Designing a nanobody against H-NS/StpA-binding protein 2

The target is H-NS/StpA-binding protein 2 from Budviciaceae, or possibly one domain of it.

Target sequence: MSDIDYLMMFRKCSNEDSLERLYDKLNYSLSDNGILANMYRAADHRRAELVAGKLFDLGKVPKSIWFQVK

Starting nanobody, numbered sequentially along the chain: QVQLVESGGGLVQPGGSLRLSCVASGFTISSDPSGIMGWFRQAPGKEREGLSLIFTTESGSTSYSDSVKGRFTISRDNAKNTVYLQMNSLKPEDTAVYYCVALLLEGSDLDNYWGQGTQVTVSS

All structures and effects on binding are computed by a model rather than measured.

1. What happens when the starting nanobody, the initial parent sequence, takes I36L/S61Y/L105F? Result: The variant scores far below the parent sequence. In the parent, I36 in CDR1 rests on target Y6 and M9, S61 in CDR2 hydrogen-bonds to target D5, and L105 in CDR3 lies against target M9, K12 and L22. The model cannot place the variant reliably, so crowding by the new rings is only a guess.

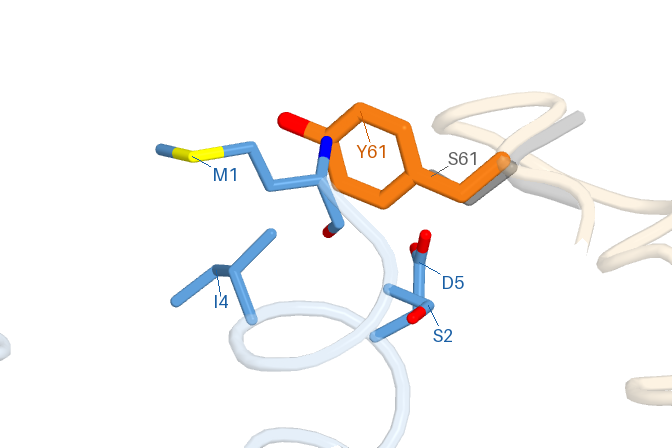
S61Y overlaid on the parent's pose near target M1, S2, I4 and D5, with the old side chain gray, the new one orange and target residues blue. In every panel, a dashed line is a polar contact in that particular model; the description keeps to bonds found in a majority of the models.

2. How does S108T/D109W in CDR3 fare? Result: It is predicted to bind better and becomes the parent sequence. Binder S108 only grazed the target, and D109 made no lasting contact. Now T108 sits against target C13 and S18 and hydrogen-bonds to target R21 through both backbone and side chain, while W109 leans on that arginine. An aromatic ring suits arginine's flat, charged end, though either substitution could supply the gain.

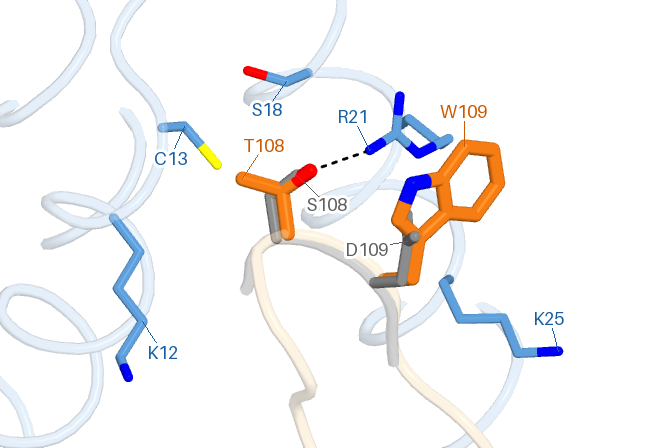
S108T/D109W with target K12, C13, S18, R21 and K25.

3. What does L110I/N112S, further along CDR3, do? Result: The pair is computed to be unfavorable. Binder I110 meets target L22, K25 and L26 just as leucine did, but S112 loses asparagine's hydrogen bond to target S29. Serine may be too short to reach, although isoleucine's different branching could also matter.

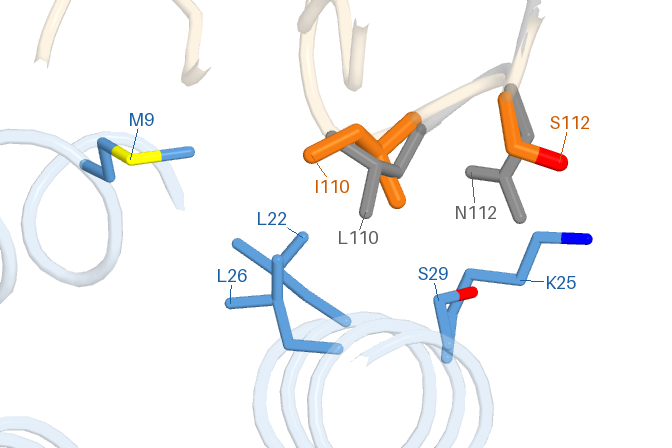
L110I/N112S with target M9, L22, K25, L26 and S29.

4. What follows from F55E/L105Q, in CDR2 and CDR3? Result: This variant is much less likely to bind, by the model. No dependable pose emerges. In the parent, binder F55 covers target D5 and Y6, and L105 occupies a largely nonpolar patch. Glutamate might repel target D5, and glutamine is probably costly to bury.

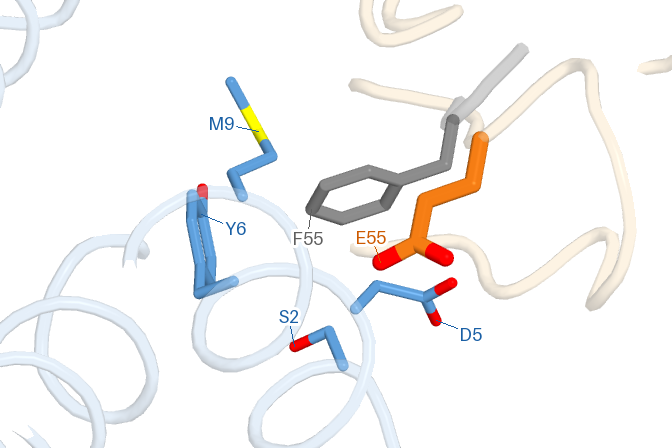
F55E overlaid on the parent's pose, with target S2, D5, Y6 and M9.

5. Where does S34N/T108S/W109D land? Result: It scores below the parent sequence. Binder N34 in CDR1 stays peripheral, as serine was. With the starting residues back at 108 and 109, the hold on target R21 disappears, and a new backbone hydrogen bond from binder L110 to target K25 apparently fails to compensate.

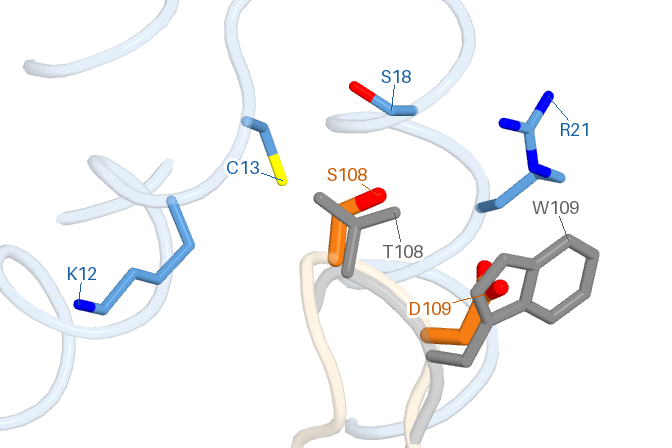
T108S/W109D with target K12, C13, S18 and R21.

6. What is the effect of the aromatic substitutions L105F/T108F/L110Y? Result: They are computed to be strongly unfavorable. The pose shifts, and binder Y110 takes over the target patch that L105 held, leaving F105 with only target K12. Binder F108 lacks threonine's bonds to target R21, L103 and N112 lose their contacts, and D66 approaches the like-charged target D32. The combined bulk probably displaces the loop.

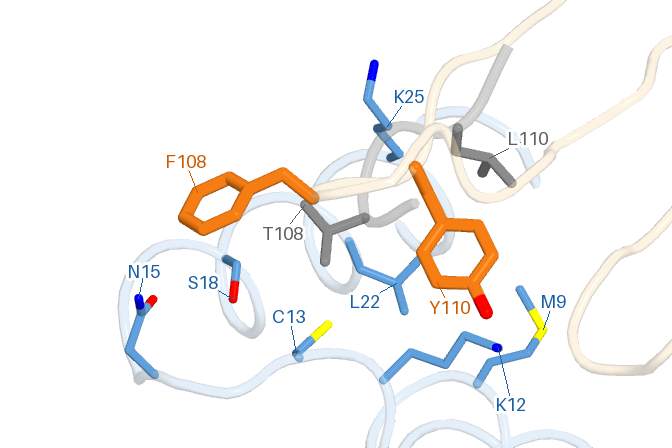
L110Y/T108F with target M9, K12, C13, N15, S18, L22 and K25.

7. How does CDR3 respond to L103Y/L105W/L110W? Result: The variant is predicted to bind far worse. The parent's leucines together cover target M9, K12, L22, K25, L26, S29 and L30, whereas the variant has no trustworthy placement. This helical surface may have room for leucines but not for so many large rings.

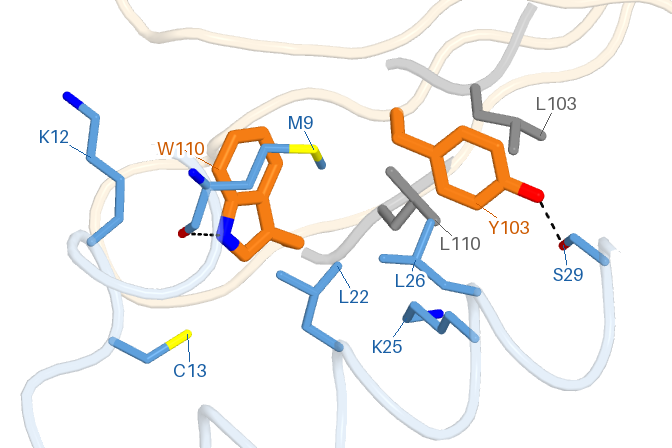
L110W/L103Y with target M9, K12, C13, L22, K25, L26 and S29.

8. What comes of S34L/T57S/N112T, a substitution in each CDR? Result: It scores about level with the parent sequence, which is retained. Binder L34 settles against target M8, M9 and K12, and S57 preserves threonine's hydrogen bond to target D5, but T112 gives up the bond to target S29. A gain and a loss may be cancelling.

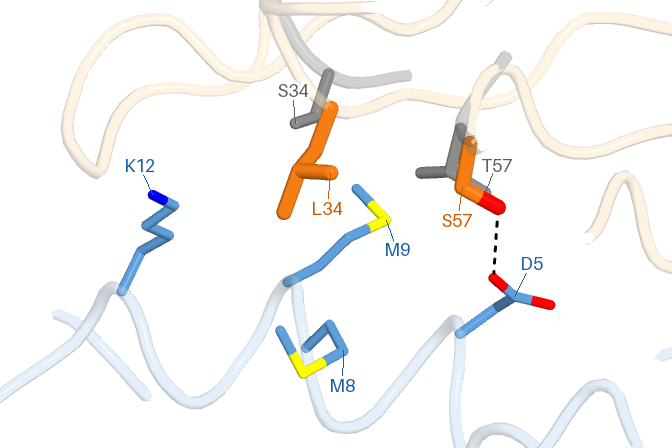
S34L/T57S with target D5, M8, M9 and K12.

9. How does S34R/W109L compare? Result: By the model, it is far less likely to bind. Neither new side chain engages the target steadily, and binder T108, though unchanged, loses its hydrogen bonds to target R21. This suggests that W109 helps position that arginine. Binder R34 may also be unwelcome near the positive target K12.

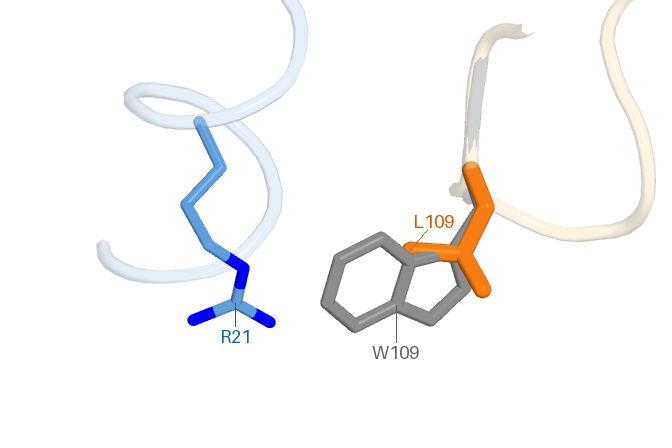
W109L with target R21.

10. What does the model make of T57K/S61N/L103R? Result: The combination is computed to be highly unfavorable. In the parent, binder T57 and S61 offer hydroxyls to target D5, and L103 touches target S29 and L30. The variant's pose is too uncertain to read, but disturbing those bonds and putting a charge against a leucine are both plausible costs.

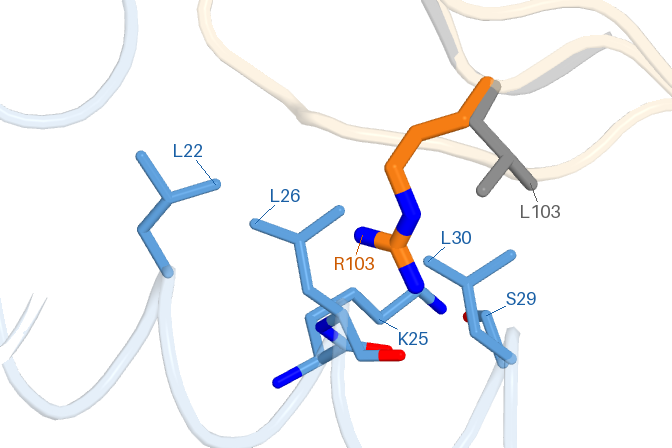
L103R overlaid on the parent's pose, with target L22, K25, L26, S29 and L30.

11. What if the binder carries F55Y/N112Y? Result: It scores far below the parent sequence. Tyrosine adds a hydroxyl to the ring facing target D5 and Y6, and replaces the compact amide bonded to target S29. Without a credible pose, contacts cannot show which change matters.

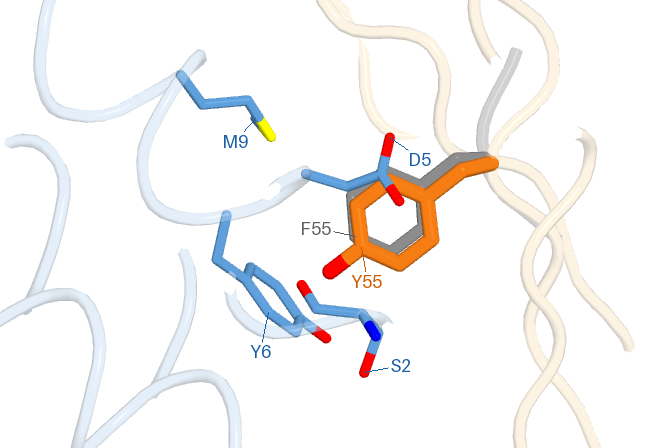
F55Y overlaid on the parent's pose, with target S2, D5, Y6 and M9.

12. And F55I/T57Y, both in CDR2? Result: Predicted binding is much worse. The model again finds no convincing arrangement. Isoleucine may fit target Y6 less well than the flat F55 ring, and tyrosine probably holds its hydroxyl too far out to copy the bond from binder T57 to target D5.

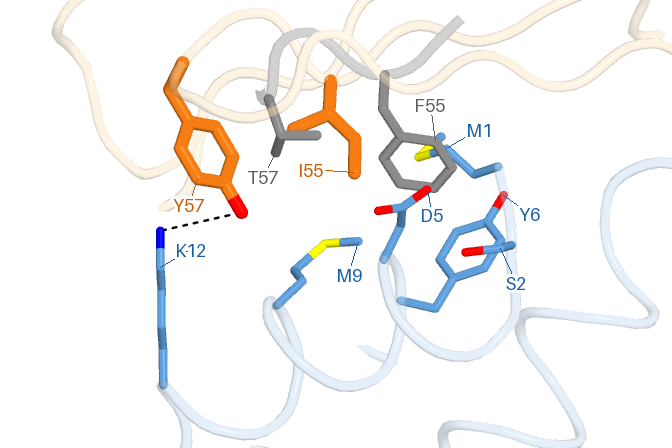
F55I/T57Y with target M1, S2, D5, Y6, M9 and K12.

13. What does F55Y/N112S bring? Result: The model rates this variant much less likely to bind. Binder Y55 leaves target Y6 for M1, T57 loses its bond to target D5, and S112 makes none to target S29. N112S also appears in variant 3, where the drop is smaller, so the added ring hydroxyl may contribute, though it is never tested alone.

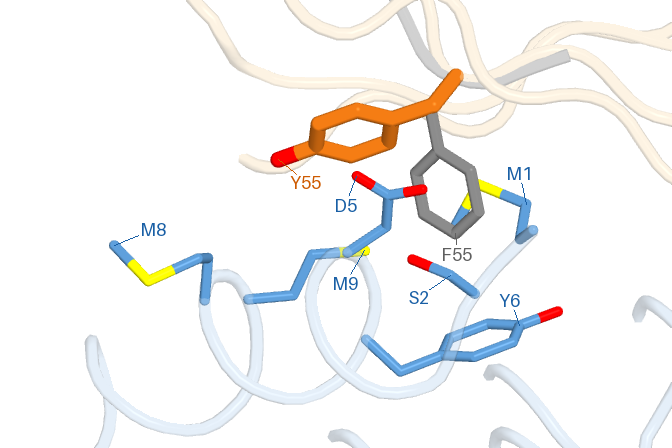
F55Y with target M1, S2, D5, Y6, M8 and M9.

14. How does F55N/S61T/W109Q turn out? Result: It is computed to be very unfavorable. Binder T61 still bonds to target D5 and reaches the backbone of target M1 and S2. However, binder N55 abandons target Y6, T57 releases target D5, and both Q109 and T108 lose target R21. New bonds to a possibly flexible chain end seem a poor exchange.

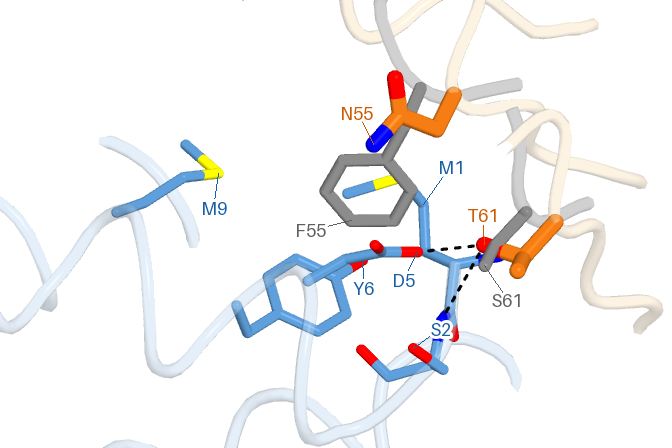
S61T/F55N with target M1, S2, D5, Y6 and M9.

15. What about L53F/T108N, in CDR2 and CDR3? Result: The variant is predicted to bind worse. Binder F53 keeps target L30 but trades target I35 for M1 and N33. Binder N108 touches target S18 without threonine's contacts to C13 and R21. As in variants 5, 9 and 14, losing that arginine is a likely contributor.

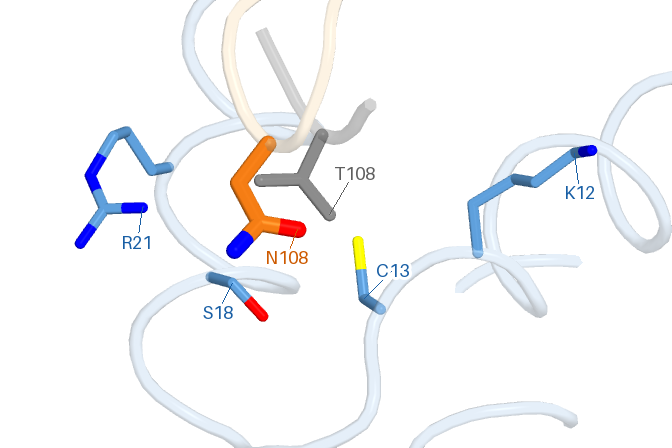
T108N with target K12, C13, S18 and R21.

16. What happens with S34L/I36M/M37I in CDR1? Result: It scores above the parent sequence and replaces it. Where serine only brushed target K12, binder L34 lies across target M8, M9 and K12. Binder M36 keeps target Y6 and M9 and extends to L30, while position 37 still makes no stable contact. Elsewhere, binder F40, T57 and S63 gain contacts, and L103 leaves target S29. Broader hydrophobic coverage probably helps, but no single substitution can be credited.

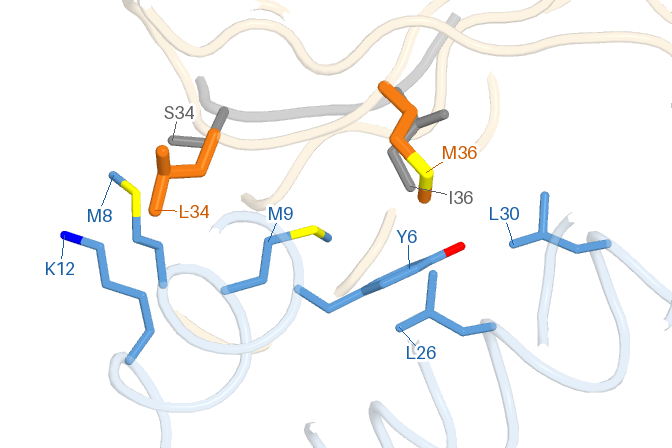
I36M/S34L with target Y6, M8, M9, K12, L26 and L30.

The best design is variant 16, carrying S34L/I36M/M37I/S108T/D109W. It scores far above the starting nanobody, and the model is moderately confident in its interface.

Final sequence: QVQLVESGGGLVQPGGSLRLSCVASGFTISSDPLGMIGWFRQAPGKEREGLSLIFTTESGSTSYSDSVKGRFTISRDNAKNTVYLQMNSLKPEDTAVYYCVALLLEGTWLDNYWGQGTQVTVSS

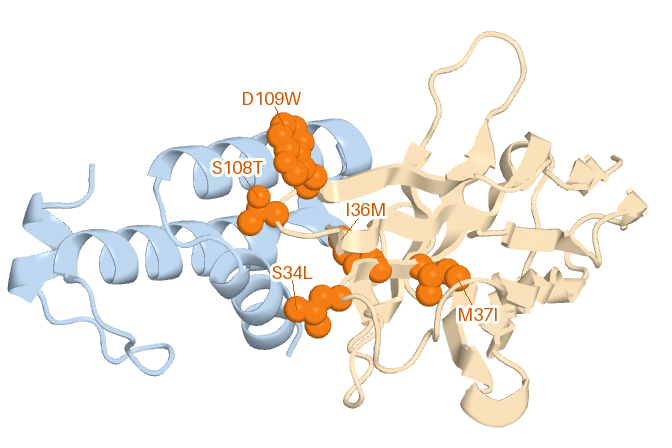
The final complex, with the target pale blue, the binder pale orange and side chains that differ from the start as orange spheres.

What, then, does this target want from a binder? The predictions favor aliphatic side chains against its helices: binder L34 and M36 around target M9, and leucines at binder 103, 105 and 110 along target L22, L26 and L30. They favor rings at particular sites, with binder F55 on target Y6 and W109 on target R21. Compact polar side chains supply the hydrogen bonds, from binder T57, S59 and S61 to target D5, from T108 to target R21, and from N112 to target S29.

The predictions disfavor replacing binder F55, exchanging those CDR3 leucines for aromatic, polar or charged residues, and giving up the hold on target R21. Because every variant combines substitutions, these preferences for individual positions remain inferences.